# Nanobody design against a betaproteobacterial chemotaxis protein

The target is a chemotaxis protein from Betaproteobacteria, possibly a single domain of it: MSEPAWLSYAGAITGTIGAITGIAGATMGYISYRRSGQMKALDLRLELRKAVNELRTAVQNLPSLLERAKNSHTAVASAIGHLGSGALQQWLSECEADLSAAKTLEAEVPDPSANYEHLAHSELETKLVAVHSLQSKATRLSEKYHAALAADDKEREQIRADVRVRTQAKL

The starting binder is a nanobody (VHH) of 113 residues: DVQLVESGGGLVQPGGSLRLSCAASESSFSTLTMAWYRQGPGEQRELVAVIFSDGSTHYADSVKGRFTISRDNAKNMVYLLMSNLRPEDTAVYYCNRLFPGPWGQGTQVTVSS

In silico complex, binder last:
Amino acid sequence: MSEPAWLSYAGAITGTIGAITGIAGATMGYISYRRSGQMKALDLRLELRKAVNELRTAVQNLPSLLERAKNSHTAVASAIGHLGSGALQQWLSECEADLSAAKTLEAEVPDPSANYEHLAHSELETKLVAVHSLQSKATRLSEKYHAALAADDKEREQIRADVRVRTQAKL
Amino acid sequence: DVQLVESGGGLVQPGGSLRLSCAASESSFSTLTMAWYRQGPGEQRELVAVIFSDGSTHYADSVKGRFTISRDNAKNMVYLLMSNLRPEDTAVYYCNRLFPGPWGQGTQVTVSS
């Protein structure tokens, strides 16, 4: 009966395959665990760099938006005879305060060459939260003055419609 | 550059309290986001607390609930009230902007029995 020799050969092959598979699986598990930790740190640095760049763009667009809104609102006030009104003066005062706030946000944006490579994980998280807070302020100003421009456009259309009706009524 | 002068450090027992002060030179200081940093012996400098121009704040987890950052924009001052101090809070404390410029001398805080 040659059963023992055949069983010994099959057992040696199975045992060798099992050991190689087990070592490879444990090695791949360890490598994946280490890479997950490194990827999280890399992700935070990339997120911070991206958030800072978005803030820079948003802040750079604010001064021209506020000037457009100021000019538009002043022109509408002129068209309806309200240039000396207290409402316009308050609106202009708020716009100047918001322009000052936009200049503050611009001063807070880091140089494009700023280096985040040596920052600890906890500092990256704190700075990212802070940049999102600054972005929220920039977004609020942007939304406020885009809405102001849209309201002025609607008022200009109403002025044109009123002039047309009055002109036709006189005919 | 803005000159930043930190003060109020000293030796204190564990569980004690200190108030640090940061005086800025004249500028638009009151409009900037300001922060406190610290550097312990042989350690990297770390961000501790942030205060925005509107007075809202953010803290590192290691000091949350124990430290309070505040500002007085009229005096161009930023403060750090440190309570329930621990030996691991021993460091040189610095104030700076959120994205730092040049560092001042700092103020030493030592928590030891």

The site is mostly helical. One target helix presents T104, A107 and E108, another runs from E123 to K137, and the loop between them carries P110 and Y116. The nanobody meets the first helix mainly through CDR1, the second through CDR2 and its framework, and reaches both helices and the loop with CDR3. Positions are numbered sequentially along each chain, not by an antibody scheme.

All structures and binding effects here are inferred by computation, not observed. Each design is made from, and compared with, the reference: the best design so far, initially the starting nanobody.

## The three CDRs along the helices

Scoring of T to N at position 31, together with P to I at position 100, places the design below the reference in predicted binding. In CDR1, N31 rests against the target's T104 as T31 does. In CDR3, I100 only grazes the target's K127, like the proline before it. The visible loss is nearby, where the binder's L98 leaves the target's A130. Removing the proline may alter the shape of CDR3, but this design cannot separate the two mutations.

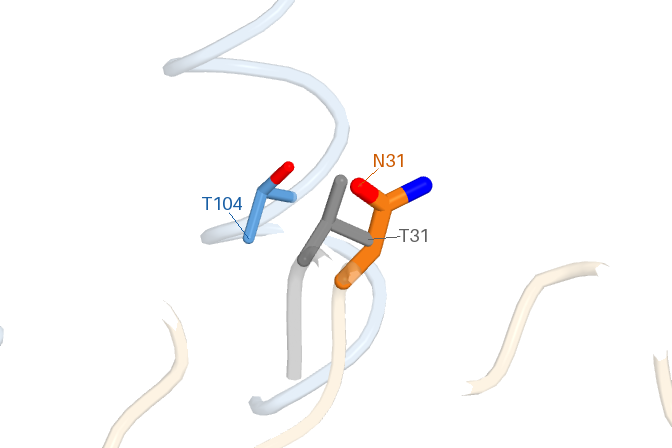
T to N at position 31 beside the target's T104, with the old side chain in gray, the new one in orange and target residues in blue. In every panel, a dashed line is a polar contact in that particular model; a bond that most other predictions lack is treated as absent in the text.

If we introduce F to W at position 52, we can expect looser binding. The phenylalanine, in CDR2, lies against the target's A130, S133 and L134, whereas tryptophan only brushes T126 and A130. The binder's Y37 side chain and L98 backbone also lose their hydrogen bonds to the target's K127. The larger ring probably does not fit against the helix and disturbs the seating of the whole nanobody.

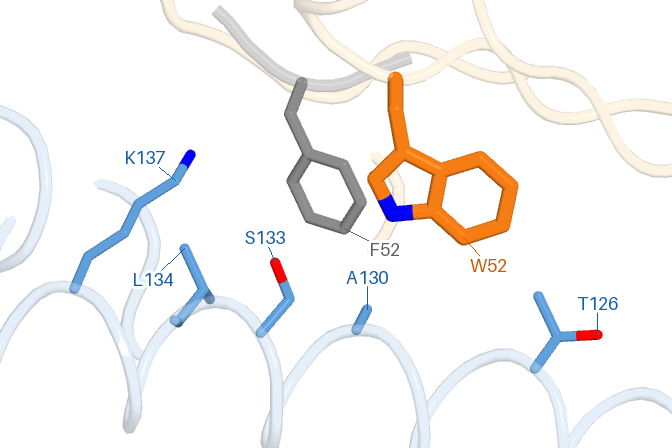
F to W at position 52, with the target's T126, A130, S133, L134 and K137.

As a variant of the reference, the design with L to R at position 32 and L to Q at position 98 is predicted to be a far weaker binder. It has no reliable docked structure. In the reference, L32 in CDR1 lightly meets the target's T104, A107 and E108, while L98 in CDR3 sits against A130 and hydrogen-bonds to K127 through its backbone. Both mutations replace a hydrophobic side chain with a polar one, and either could be responsible.

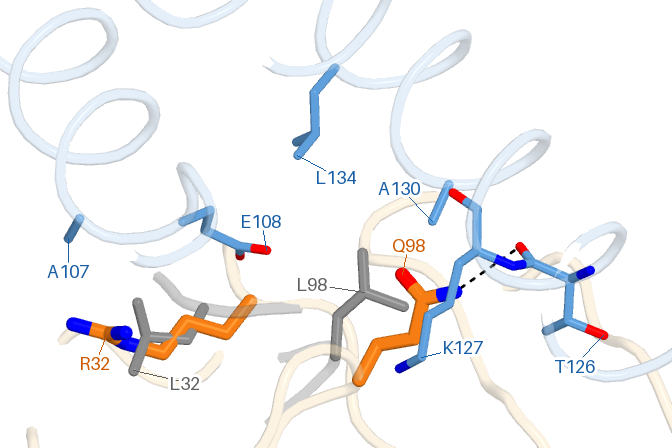
L to R at position 32 and L to Q at position 98, with target residues including A107, E108, K127 and A130.

T to P at position 31 is binding-neutral in the model. The binder's contact with the target's T104 fades to a light touch at no evident cost, which suggests that the threonine contributes little. The reference keeps T31.

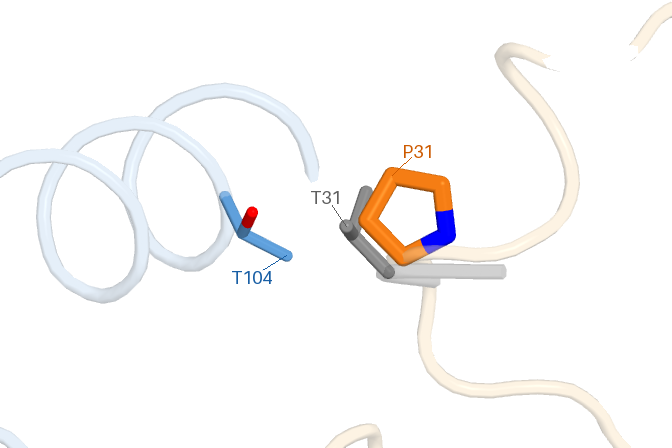
T to P at position 31, with the target's T104.

Scoring of F to L at position 52 puts its predicted binding above that of the reference. Leucine keeps the contact with the target's S133 but gives up the close fit to A130 and L134, so contacts alone do not explain the gain. Taken with the tryptophan result, it suggests that space is tight here and that a smaller side chain lets CDR2 settle more easily. L52 is carried forward.

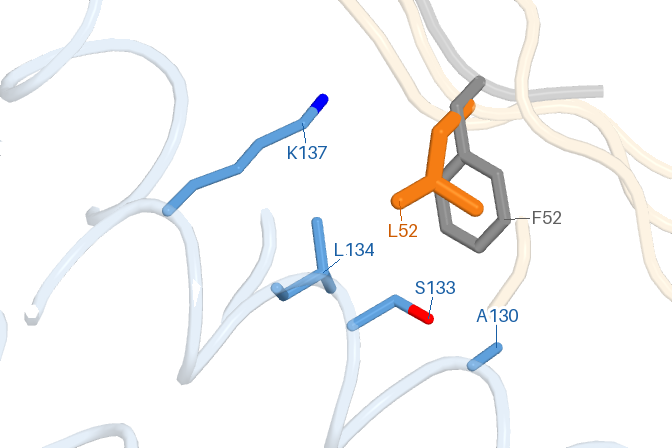
F to L at position 52, with the target's A130, S133, L134 and K137.

If we introduce P to L at position 100, the model gives much looser binding, and no dependable placement on the target. The binder's P100 only skims the target's K127, so lost contact is an unlikely cause. Proline restricts the backbone and may hold the neighboring L98 and F99 in position, a reading that also fits the earlier design containing I100.

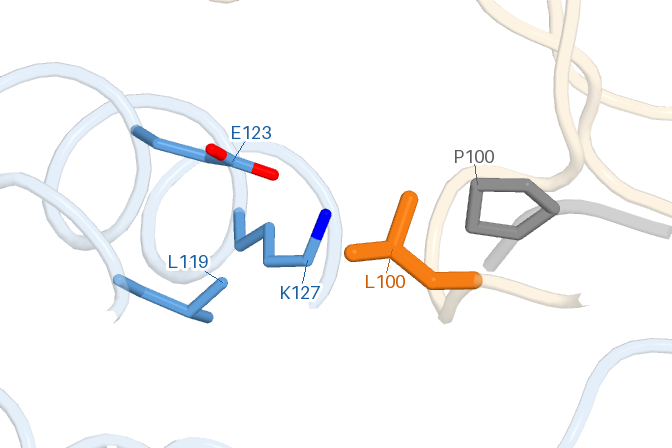
P to L at position 100, with the target's L119, E123 and K127.

## CDR2 and CDR3 between the helices

As a variant of the reference, S to F at position 53 is a stronger predicted binder. The serine, in CDR2, hydrogen-bonds to the target's K137. Phenylalanine trades that bond for contact with T104 and L105 on one target helix and L134 and K137 on the other. Elsewhere, the binder's L47 gains contact with the target's K127, and its T31 draws back from T104. Covering the two leucines with an aromatic ring is probably worth more than the serine's hydrogen bond. F53 joins L52 in the reference.

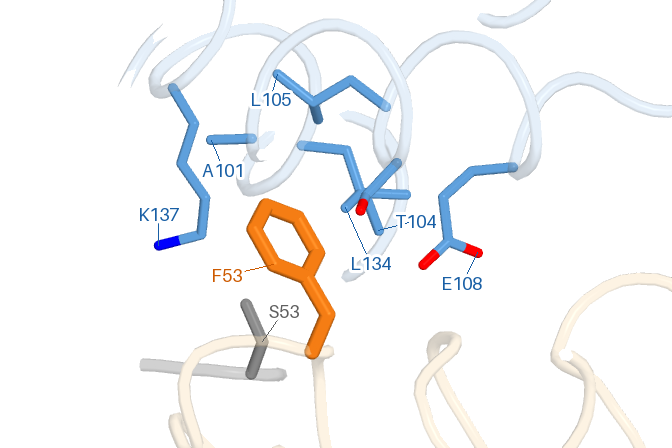
S to F at position 53, with the target's A101, T104, L105, E108, L134 and K137.

T to K at position 31, combined with H to K at position 58, is a predicted loss for binding. The binder's T31 is by now only in slight contact with the target's T104, and K31 finds no lasting partner. In CDR2, H58 covers the target's V129 and A130, while K58 keeps only V129. The binder's L47 leaves the target's K127 and gains a backbone hydrogen bond to E123, and its D61 moves away from the like-charged E125. A flexible, charged lysine may cover the nonpolar patch poorly, though its effect is not isolated.

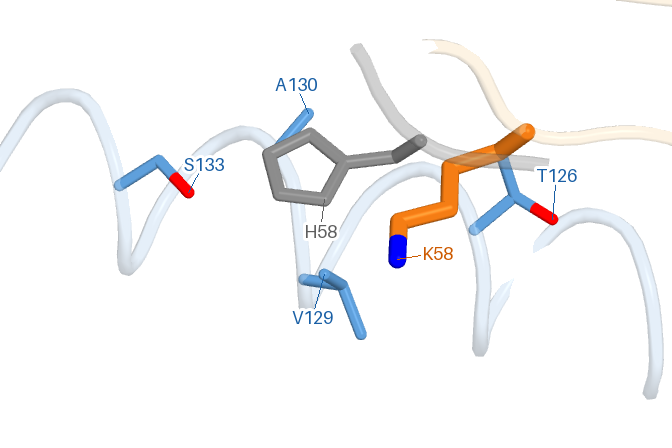
H to K at position 58, with the target's T126, V129, A130 and S133.

Scoring of F to N at position 99 places it far below the reference in predicted binding, with no trustworthy model of the complex. The phenylalanine, in CDR3, occupies a pocket formed by the target's V52, P110, Y116, K127 and V131. That lining is largely hydrophobic, and a short polar amide presumably neither fills it nor finds suitable partners there. As a single mutation, this is direct evidence that the modelled interface depends on F99.

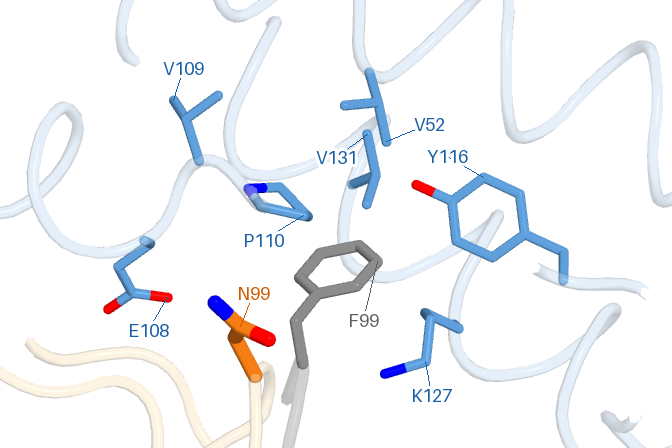
F to N at position 99, with target residues including V52, P110, Y116, K127 and V131.

## The rim of the site

If we introduce H to I at position 58, we can expect binding to hold steady. Isoleucine covers the target's V129 and A130 just as histidine does. The binder's L47 and L52 lose contact with the target's K127 and S133, respectively, while its D61 is no longer close to the like-charged E125. These shifts may offset one another. Covering the patch seems to matter more than having an imidazole ring. H58 stays.

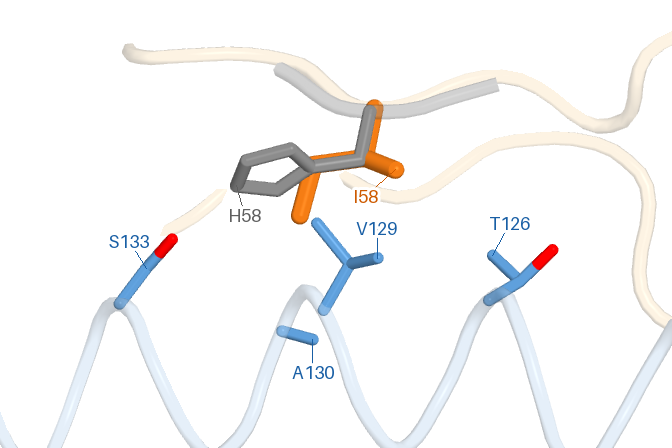
H to I at position 58, with the target's T126, V129, A130 and S133.

As a variant of the reference, R to V at position 97 is modelled as an about equally effective binder. The arginine, in CDR3, hydrogen-bonds to the backbone of the target's A107, and valine makes no persistent contact. The bond appears dispensable, perhaps because water can satisfy the same groups. The reference retains R97.

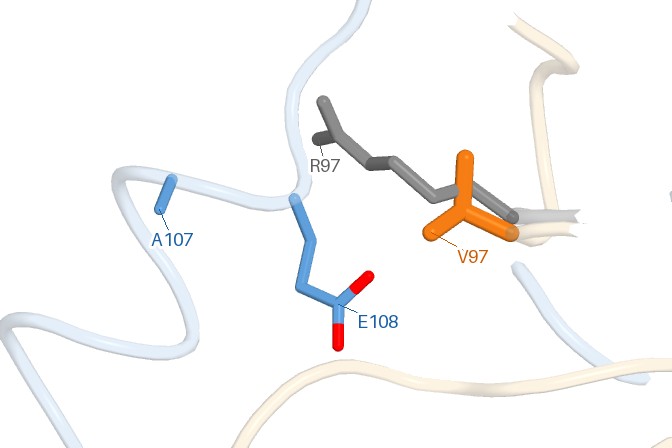
R to V at position 97, with the target's A107 and E108.

H to S at position 58 is a computed loss for binding. Where histidine lies across the target's V129 and A130, serine just reaches T126 and V129. It is probably too small to cover the patch. The variants at this position agree: isoleucine keeps both contacts and holds its ground, while the designs with lysine or serine lose A130 and fall behind.

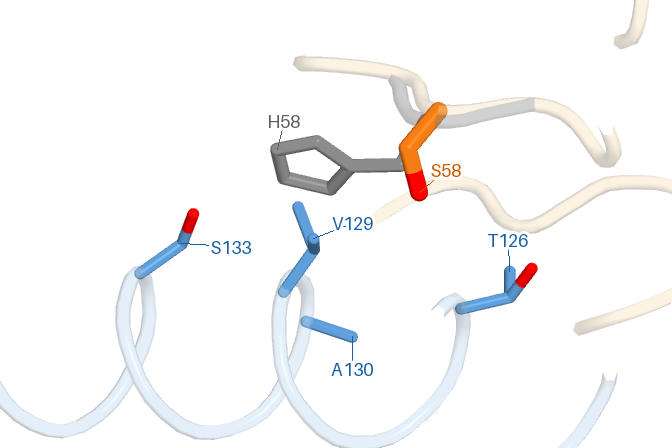
H to S at position 58, with the target's T126, V129, A130 and S133.

Scoring of S to Y at position 56, along with Y to H at position 59, puts predicted binding far below the reference. The model cannot place this design with any certainty. Both original CDR2 residues are peripheral, with S56 just meeting the target's K137 and Y59 just meeting T126, so their contacts do not account for the drop. A bulky Y56 could crowd the helix, or losing Y59 could unsettle the nanobody's own structure.

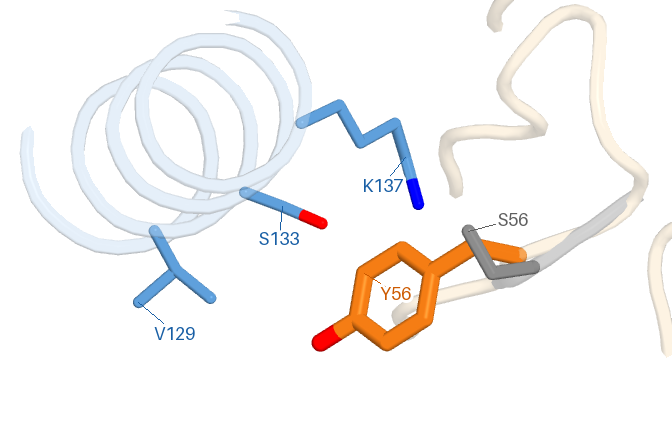
S to Y at position 56, laid onto the reference's pose, with the target's V129, S133 and K137.

## The CDR3 pocket and the helix face around the target's K137

If we introduce V to N at position 50 and F to I at position 99, the prediction is much looser binding, without a credible docked structure. In the reference, V50 in CDR2 lightly contacts the target's T126 and A130, and F99 fills its hydrophobic pocket. Isoleucine is nonpolar but smaller and branched, so it may fit the pocket badly. Asparagine at position 50 could also be costly, by putting a polar group close to the helix face.

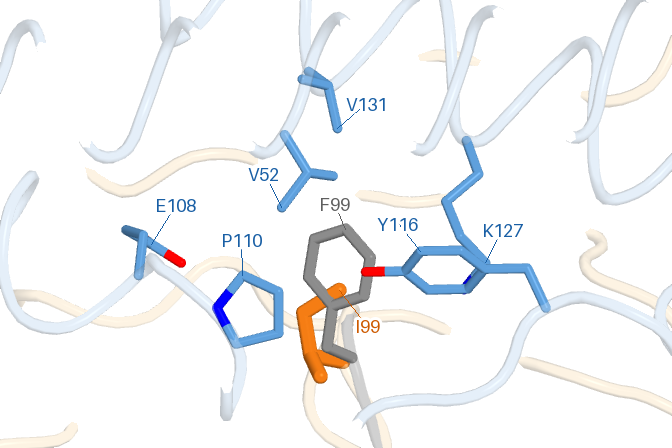
F to I at position 99, laid onto the reference's pose, with the target's V52, E108, P110, Y116, K127 and V131.

As a variant of the reference, D to T at position 54 is expected to bind about equally well. Threonine still leans on the target's K137 but cannot form the aspartate's salt bridge. The binder's L52 gains contact with the target's A130, while its L47 and F53 lose contact with K127 and K137, respectively. The salt bridge seems to add little overall, as is common for charge pairs near solvent. D54 stays.

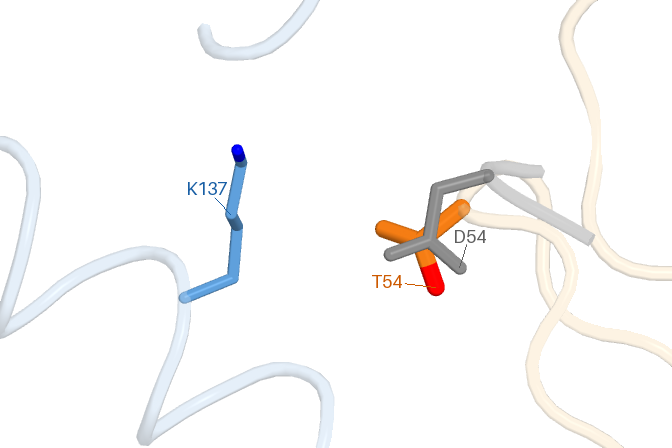
D to T at position 54, with the target's K137.

S to T at position 28, paired with L to H at position 52, is a predicted gain for binding. Neither residue at position 28, in CDR1, has a stable contact with the target. In the reference, L52 lies against the target's S133, L134 and K137, and histidine extends this to A130. The binder also gains contacts from Q44 to the target's A120 and from V50 to A130, plus a hydrogen bond from S56 to K137, although F53 leaves L134.

Histidine is flat but smaller than phenylalanine or tryptophan, and partly polar, which may suit this tight, mixed surface. Its location makes it the likelier contributor, but no variant tests it without T28. Both mutations are carried forward.

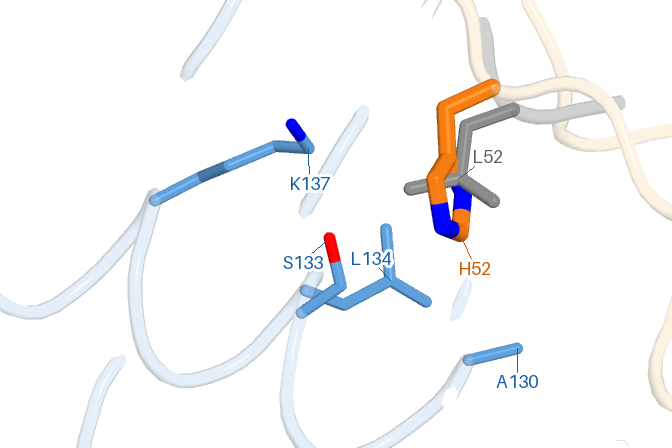
L to H at position 52, with the target's A130, S133, L134 and K137.

Scoring of F to L at position 53 with F to M at position 99 leaves predicted binding far below the reference, and no convincing complex forms in the model. The binder's F53 now covers the target's A101, T104, L105 and K137, while F99 remains in its pocket. Both replacements are hydrophobic, so nonpolar character at these two positions is apparently not enough. The ring's shape may matter at either or both.

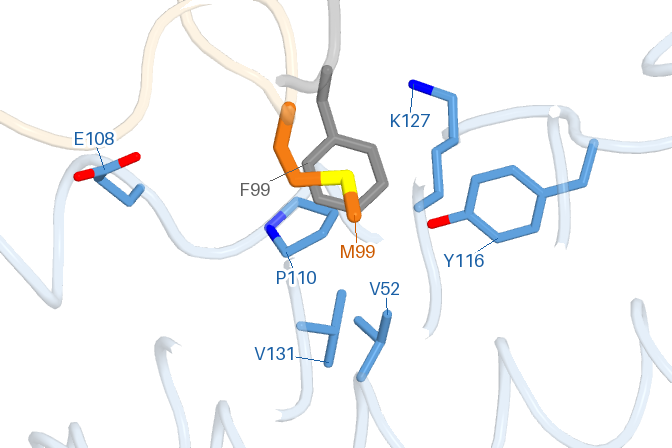
F to M at position 99, with the target's V52, E108, P110, Y116, K127 and V131.

If we introduce F to L at position 53 with F to Y at position 99, we can expect much looser binding. Again the model finds no reliable placement. Tyrosine preserves the ring but adds a hydroxyl, which may lack room or a partner near the target's V52 and V131. Because this design shares L53 with the previous one, the loss of F53 could also explain both outcomes.

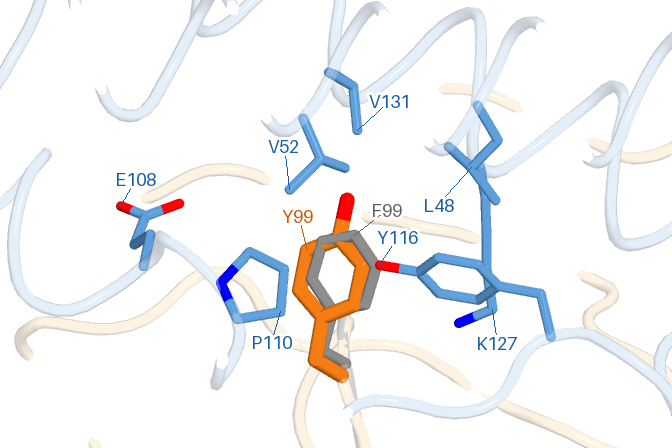
F to Y at position 99, with the target's L48, V52, E108, P110, Y116, K127 and V131.

## The resulting complex

The best design overall carries S to T at position 28, F to H at position 52 and S to F at position 53. It is predicted to bind far better than the starting nanobody, and its interface is modelled with confidence.

Its sequence is: DVQLVESGGGLVQPGGSLRLSCAASESTFSTLTMAWYRQGPGEQRELVAVIHFDGSTHYADSVKGRFTISRDNAKNMVYLLMSNLRPEDTAVYYCNRLFPGPWGQGTQVTVSS

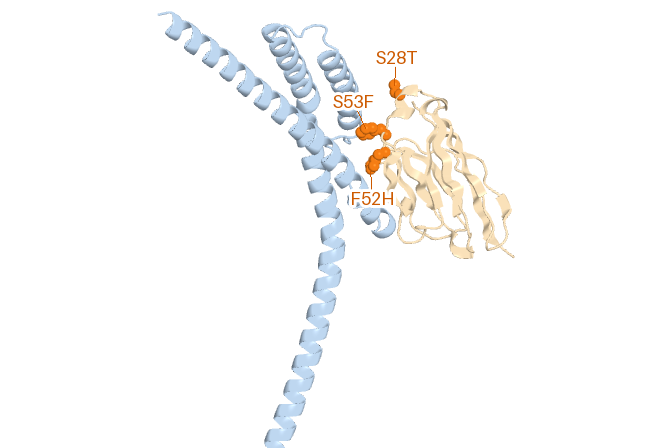
The whole final complex, with the target in pale blue, the binder in pale orange and the side chains that differ from the start as orange spheres.

## What the target wants from a binder

The predictions favor two phenylalanine anchors on the binder. F99 fills the pocket of the target's V52, P110, Y116, K127 and V131, and every design that replaces it fares far worse, although only asparagine is tested alone. F53 reaches from the target's T104 and L105 across to K137, and improves on serine.

Along the target's V129 to K137 helix face, the predictions favor moderate size. Binder position 52 does better with leucine than with phenylalanine, and better again with histidine in the company of T28. Position 58 needs a side chain that covers the target's V129 and A130, such as histidine or isoleucine.

The best design retains the hydrogen bonds from the binder's T33 to the target's E108, and from Y37 and the L98 backbone to K127, though their individual worth is untested. The R97 hydrogen bond and the D54 salt bridge can each be given up at little predicted cost.

The changes to avoid are tryptophan at binder position 52, serine at 58, asparagine at 99 and replacement of P100. On the weaker evidence of paired mutations, the predictions also favor keeping L32, V50 and L98 hydrophobic and leaving S56 and Y59 as they are.